The target is a bacterial protein containing a DUF86 domain, and the sequence used here may cover only that domain. Its binding site has two parts: a loop running into a helix, and a second, mostly helical stretch further along the chain. The binder is an 84-residue helical minibinder. All structures and binding effects described here are model predictions, not experimental findings.

Target sequence: MVPLGIDREKIALQLERLEEYLKELEDIKERFKKGEEDKALLPAVERLLQITTEECLNIGSHLIAGLGLKRADTYKEVFVRLKDAGIISGKLGTVMEEFASFRNRLVHLYYEVSRKEIISKLEETGFLREFAQQILAYLEKNQT

Starting binder sequence: GSEELIRRVEELAGRVDPVYAKGIVELLRKLAEKLSEEDFSRRVEKYIRKLEKIDPDDFKAFEKVADEIKFAGDQALRAIAEAQ

In silico complex, binder last:
Amino acid sequence: MVPLGIDREKIALQLERLEEYLKELEDIKERFKKGEEDKALLPAVERLLQITTEECLNIGSHLIAGLGLKRADTYKEVFVRLKDAGIISGKLGTVMEEFASFRNRLVHLYYEVSRKEIISKLEETGFLREFAQQILAYLEKNQT
Amino acid sequence: GSEELIRRVEELAGRVDPVYAKGIVELLRKLAEKLSEEDFSRRVEKYIRKLEKIDPDDFKAFEKVADEIKFAGDQALRAIAEAQ
Repeated sequence: MVPLGIDREKIALQLERLEEYLKELEDIKERFKKGEEDKALLPAVERLLQITTEECLNIGSHLIAGLGLKRADTYKEVFVRLKDAGIISGKLGTVMEEFASFRNRLVHLYYEVSRKEIISKLEETGFLREFAQQILAYLEKNQT
Repeated sequence: GSEELIRRVEELAGRVDPVYAKGIVELLRKLAEKLSEEDFSRRVEKYIRKLEKIDPDDFKAFEKVADEIKFAGDQALRAIAEAQ
């Protein structure tokens, strides 16, 4: 199969949306640091964690298809493929797999995700920003 | 039909984790509403065969197949929504 290539304009829009979500998450993190933990914010944090992770998955899926990488059959495998291709670091790949697993629990499991677990993941969203940074670095290095 | 296939998935997944099974069933019902009977059957029969091979005590094997079902189903629903 011949790779379709990367749509750099689409990836740029996806990264812009990711940045917007990250800014919202970071604002909530600052409010929590100031002791403004409000139960009303937890649904927003859950939603932002879900859609931010999904945007990372969409970007990864785009790169897999555009570069002709081995197909991913699960959300975790999206990040495995990026790691194996050297697009993201091994450590970041492992963390992103954990975010994929967490997203699956939010969407497809009926277990309640605890407040403690949501806050713990919120503290780890710096890795989602690092993902955006490594994708940008890859795209810039491979412009030719 | 589609309901028989969904019930079979619920039975197979439920013996491992009833909560996981309920989530998968909800996804399959959405797919059944959007896909032709033939497309739905082709997708789901493949996953039934994988689920039948899983030792009910092997949660990791089950989790991988369940994640494949979720990923494939989510991608299908997204593609349908984008075509509209």

The first part of the site spans target residues A72 to V78, and the second runs from S101 to E112. The binder faces them mainly with its fourth helix, joined by its second. Each round makes one replacement in the parent sequence, meaning the best design so far, and is judged against that parent.

Round 1 tests K64Y in the fourth helix, where the lysine forms a salt bridge with target E77. Predicted affinity is essentially unchanged, and the parent sequence stays. The tyrosine hydrogen-bonds to E77 and rests against target T74. Elsewhere, binder V19 gains contact with target L109, while binder D74 loses its hydrogen bond to target H108. These gains and losses may roughly cancel.

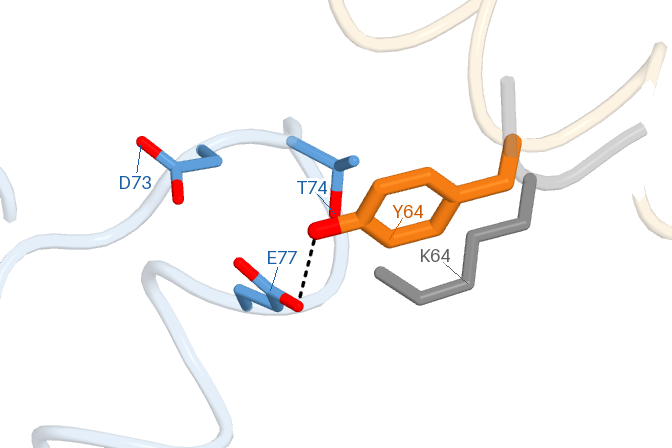
K64Y near target D73, T74 and E77, with the old side chain in gray, the new one in orange and target residues in blue. Each close-up shows one of several predicted models, with close polar atoms joined by dashes; some don't hold up in repeat predictions, and the text doesn't count them.

Round 2 makes the replacement K70Y on the same helix, at a lysine that lies against target H108. Predicted affinity increases greatly, and this variant becomes the parent sequence. The tyrosine has the same partner, but a rigid aromatic ring probably offers the histidine a broader surface than a flexible, charged chain does.

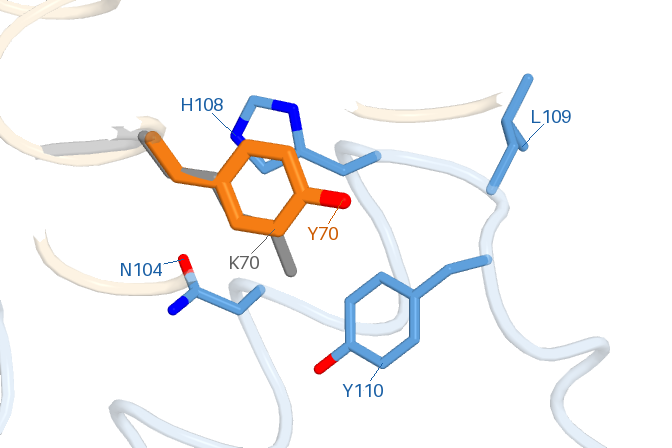
K70Y with target N104, H108, L109 and Y110.

Round 3 moves to the second helix with G23H. The glycine only grazes target H108. Predicted affinity is much lower, so the glycine is kept. The histidine touches H108 and hydrogen-bonds to its backbone, so the contacts do not explain the loss. One possibility is that a bulky side chain crowds a place where the two chains approach closely.

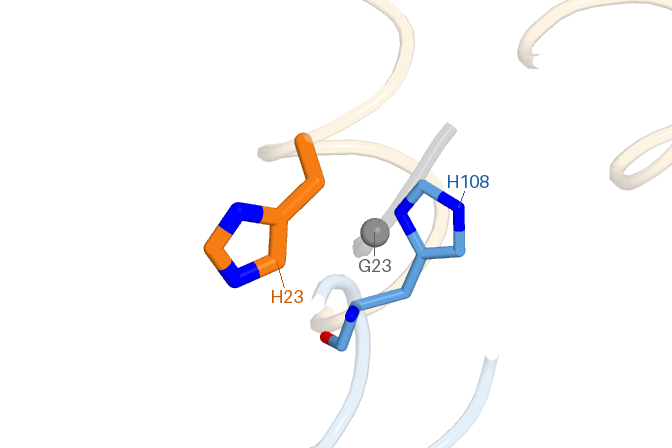
G23H beside target H108.

In round 4 the replacement is F71G. This fourth-helix phenylalanine sits against target D73, T74, Y75 and V78. Predicted affinity decreases sharply, and the variant is dropped. The model no longer places the binder reliably on the target. Removing the ring presumably empties a central patch of the interface, and glycine also tends to weaken helices.

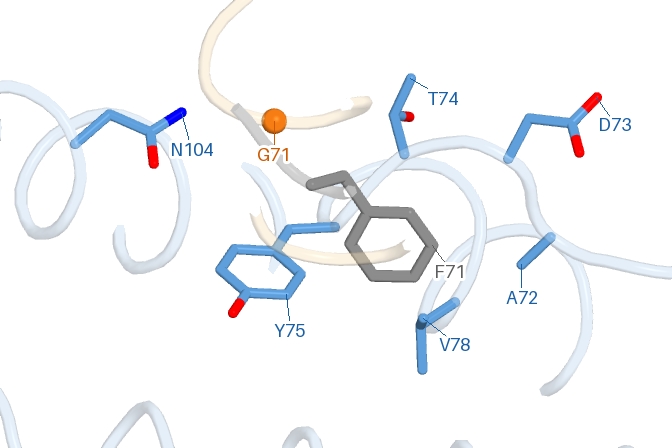
F71G with target A72, D73, T74, Y75, V78 and N104.

Round 5 tries F71H, exchanging the same phenylalanine, with its contacts from target D73 to V78, for a smaller, polar ring. Predicted affinity is lower, and F71 remains. The histidine still meets D73, T74 and Y75 and adds a hydrogen bond to the D73 backbone, but it no longer reaches V78. That bond apparently cannot make up for the lost hydrophobic contact.

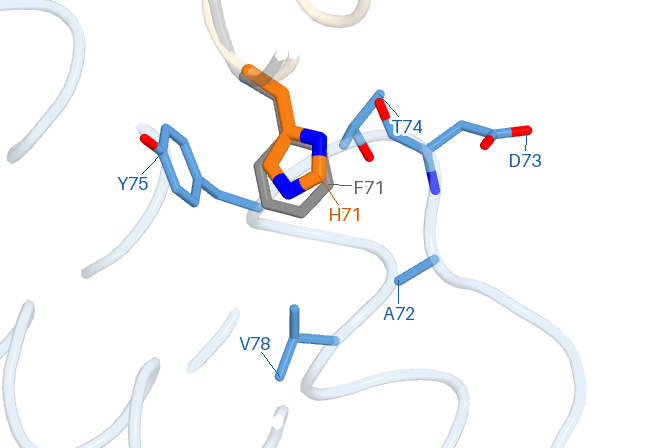
F71H among target A72, D73, T74, Y75 and V78.

Round 6 introduces D74L, one turn further along the binder's helix. The aspartate touches target Y75, hydrogen-bonds to Y75 and H108, and forms a salt bridge with R103. The result is a large decrease in predicted affinity, and the aspartate stays. The variant's binding geometry is uncertain. Leucine is similar in size but can make none of these polar bonds, which likely leaves the target's groups without a partner.

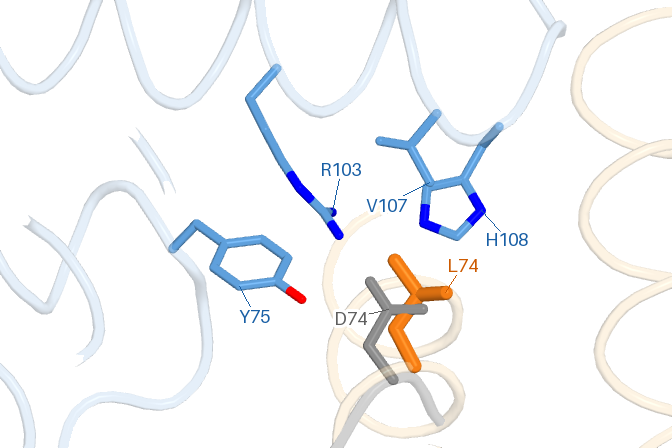
D74L, overlaid on the parent's pose, with target Y75, R103, V107 and H108.

Round 7 tests F71I, putting a branched aliphatic side chain in place of the ring that meets target D73, T74, Y75 and V78. Predicted affinity is far lower, and the parent sequence is retained. No dependable binding arrangement emerges. Since histidine costs less here than either isoleucine or glycine, a flat ring seems to matter more than hydrophobicity alone.

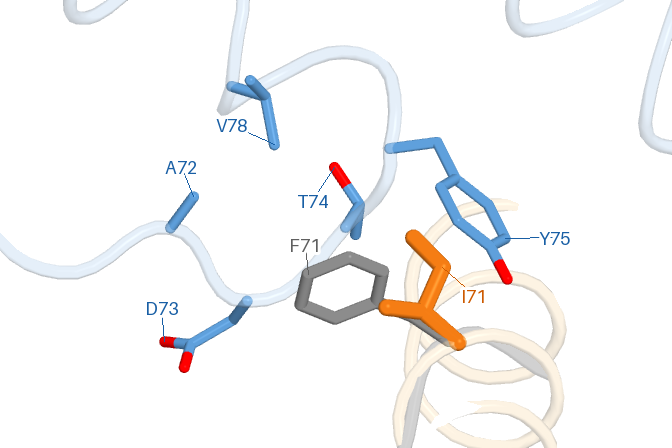
F71I, overlaid on the parent's pose, with target A72, D73, T74, Y75 and V78.

The replacement in round 8 is D67Y, also in the fourth helix. In the parent, this aspartate contacts target T74 and hydrogen-bonds to N104, linking both parts of the site. Predicted affinity decreases steeply, so D67 is kept. The model cannot settle on a placement for this variant. Tyrosine is probably too large for a spot suited to a short hydrogen-bond acceptor.

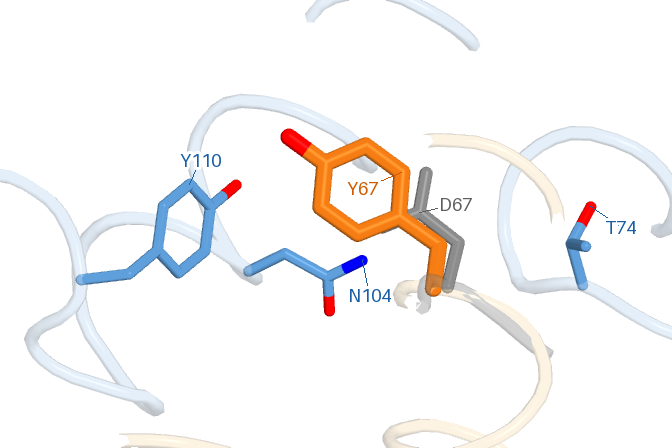
D67Y, overlaid on the parent's pose, with target T74, N104 and Y110.

Round 9 applies K64Y to the parent that now carries Y70. As before, the lysine pairs with the charge of target E77. Predicted affinity is much higher, and K64Y+K70Y becomes the parent sequence. The tyrosine lies against target T74 and E77 and hydrogen-bonds to E77. Nearby, binder E63 gains a salt bridge with target K76, and binder D67 now touches target Y75 and hydrogen-bonds to its backbone. The contrast with round 1 suggests that Y70 helps seat the helix so that Y64 and its neighbors can engage. A replacement that is neutral in one background can be valuable in another.

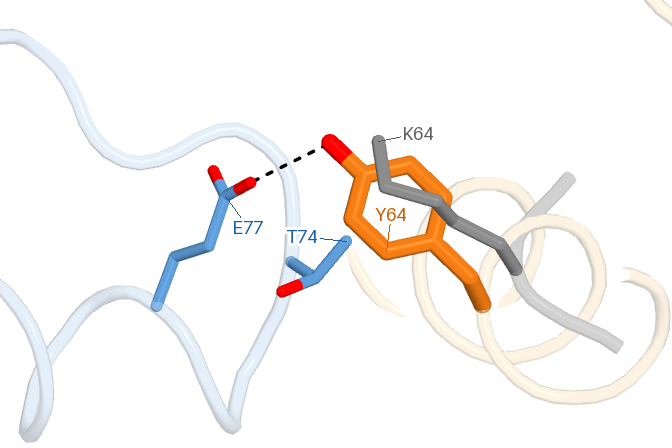
K64Y in the Y70 background, with target T74 and E77.

Round 10 examines E63F, at the fourth-helix glutamate that forms the salt bridge with target K76. Predicted affinity decreases by a wide margin, and the variant is set aside. The modelled complex is too uncertain for its contacts to be read. Loss of the charge pair is a likely cause, perhaps compounded by the bulk of the ring.

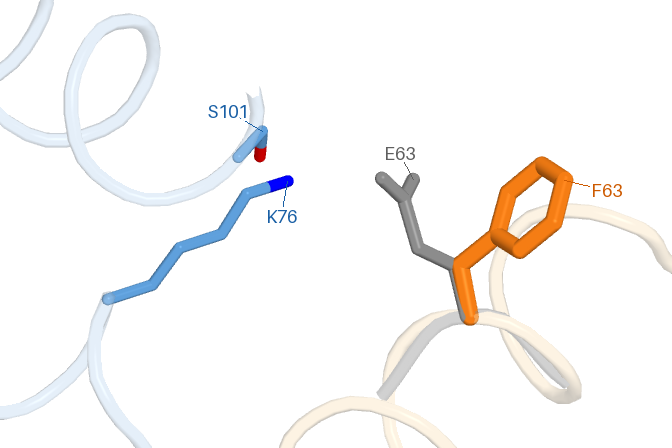
E63F, overlaid on the parent's pose, with target K76 and S101.

Round 11 makes Y20R in the second helix, where the tyrosine rests on target L109. Predicted affinity is much lower, leaving Y20 in place. Arginine still touches L109, but the bridge from binder E63 to target K76 disappears, as do the contacts of binder D67 with target Y75. These losses lie on another helix, which suggests that the tyrosine helps position the binder as a whole.

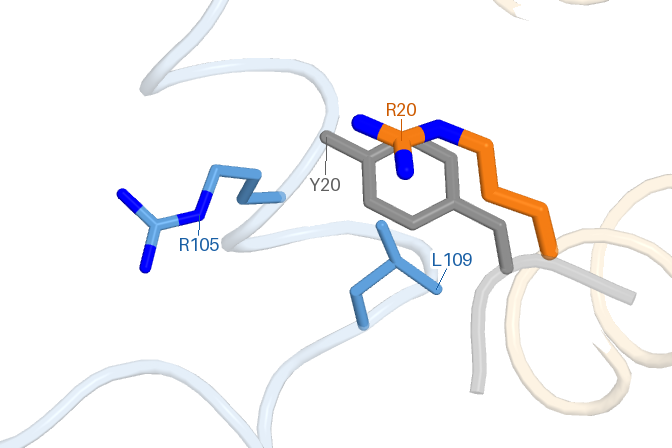
Y20R near target R105 and L109.

In round 12, E68R reverses the charge of a fourth-helix residue that only brushes target D73 and T74. There is a large decrease in predicted affinity, and E68 is retained. The arginine contacts both residues and forms a salt bridge with D73. However, binder E63 loses its bridge to target K76, binder Y64 no longer lies against target E77, and binder D67 loses its bond to the target Y75 backbone. The new charge pair seems to come at the cost of shifting the helix away from better contacts.

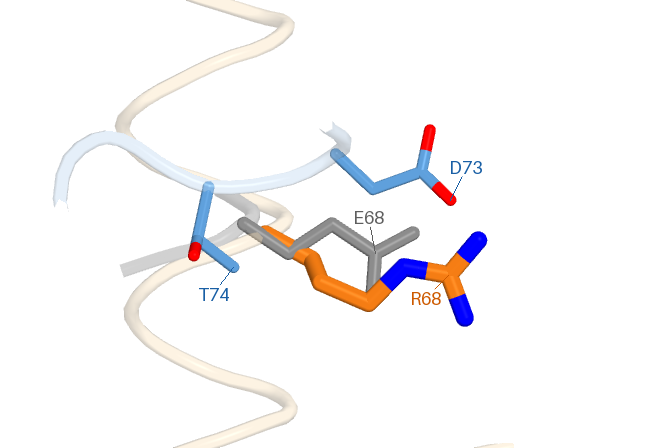
E68R beside target D73 and T74.

Round 13 tests Y70F, removing the hydroxyl from the binder ring that now lies against target N104 and H108. Predicted affinity increases, and F70 enters the parent sequence. The ring keeps both partners. Elsewhere, binder K22 gains contact with target Y111, while binder R78 comes close to the like charge of target R103. As both aromatic residues outperform lysine, the ring is probably what counts, and the hydroxyl may be a polar group that is costly to bury.

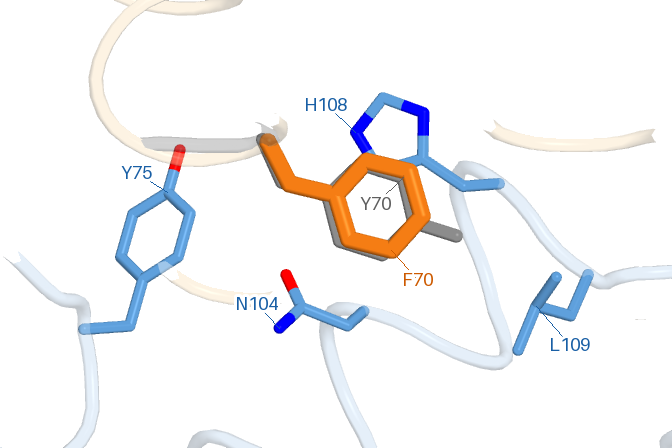
Y70F with target Y75, N104, H108 and L109.

Round 14 makes E63Q, which keeps the shape of the glutamate paired with target K76 but removes its charge. Predicted affinity is lower, so E63 stays. The glutamine finds no lasting partner on the target. Binder D67 loses its contact with target Y75 and its bonds to the Y75 and K76 backbone, and binder E68 approaches the like charge of target D73. Together with E63F, this suggests that the negative charge holds this end of the helix in place.

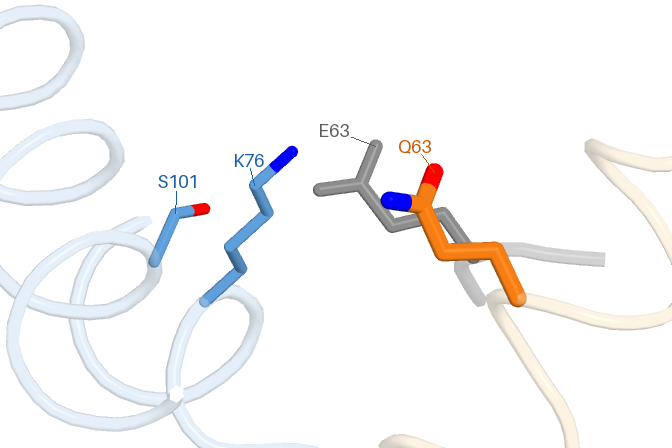
E63Q near target K76 and S101.

Round 15 tries D74A, shortening the binder aspartate that bonds to target Y75, R103 and H108. Predicted affinity decreases greatly, and the variant is discarded. Alanine makes only a faint contact with Y75, and binder L27 loses its contact with H108. Both a small and a larger nonpolar residue fare poorly here, which points to the carboxylate as the essential feature.

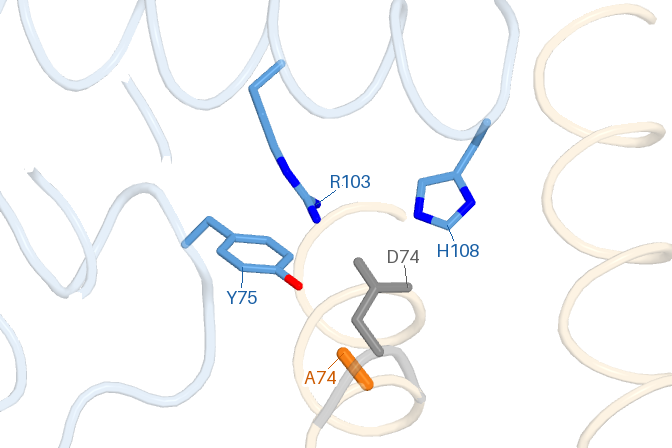
D74A with target Y75, R103 and H108.

Round 16 introduces V19L in the second helix, where the valine touches target L109, Y111 and E112. Predicted affinity stays about level, and the parent sequence is unchanged. The leucine keeps only the contact with E112, which suggests that the exact fit at this edge matters little.

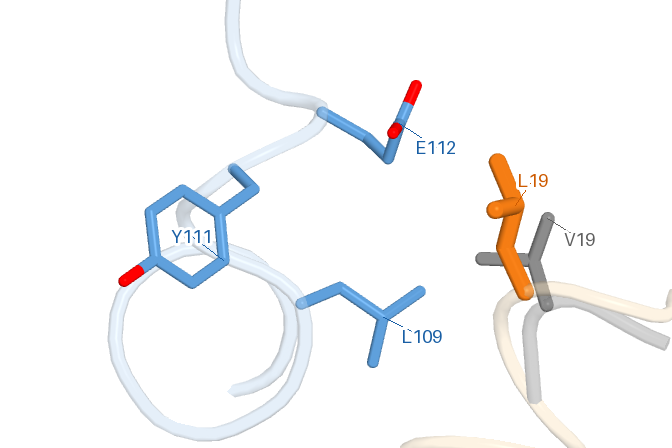
V19L with target L109, Y111 and E112.

Round 17 tests K22A on the same helix, at the lysine that leans on target Y111. Predicted affinity shows no clear change, and K22 is kept. The alanine has no consistent target contact, and binder L27 again loses touch with target H108. Neither contact appears to contribute much.

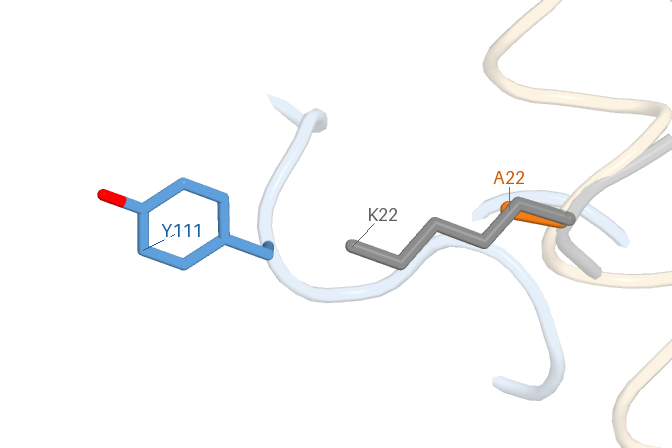
K22A beside target Y111.

The best design overall is the parent sequence from round 13, which differs from the start by K64Y+K70F. Its predicted affinity is much higher than that of the starting binder, and its interface is modelled with confidence.

Final binder sequence: GSEELIRRVEELAGRVDPVYAKGIVELLRKLAEKLSEEDFSRRVEKYIRKLEKIDPDDFKAFEYVADEIFFAGDQALRAIAEAQ

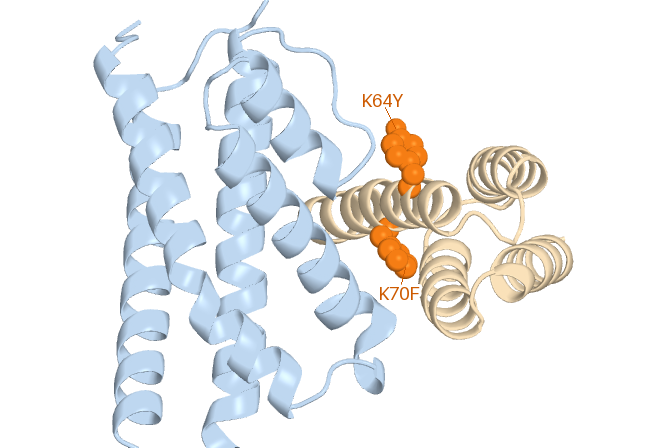
The final complex, with the target in pale blue, the binder in pale orange and the side chains that differ from the start as orange spheres.

For this target, the predictions favor an interface carried by the binder's fourth helix, with aromatic rings set between acidic residues. Phenylalanine is preferred at binder position 71, against target D73, T74, Y75 and V78, and at position 70, against target N104 and H108. Tyrosine at 64 suits target T74 and E77, though its benefit appears only with a ring already at 70. Among the binder's acids, E63 pairs with target K76, D67 bonds to target N104 and the backbone of Y75 and K76, and D74 engages target Y75, R103 and H108. On the second helix, the predictions favor tyrosine at 20 and glycine at 23, while positions 19 and 22 tolerate the replacements tried. They argue against removing the charge at 63 or 74, adding bulk at 23 or 67, giving up phenylalanine at 71, or placing arginine at 20 or 68, even where the replacement gains a hydrogen bond or salt bridge of its own.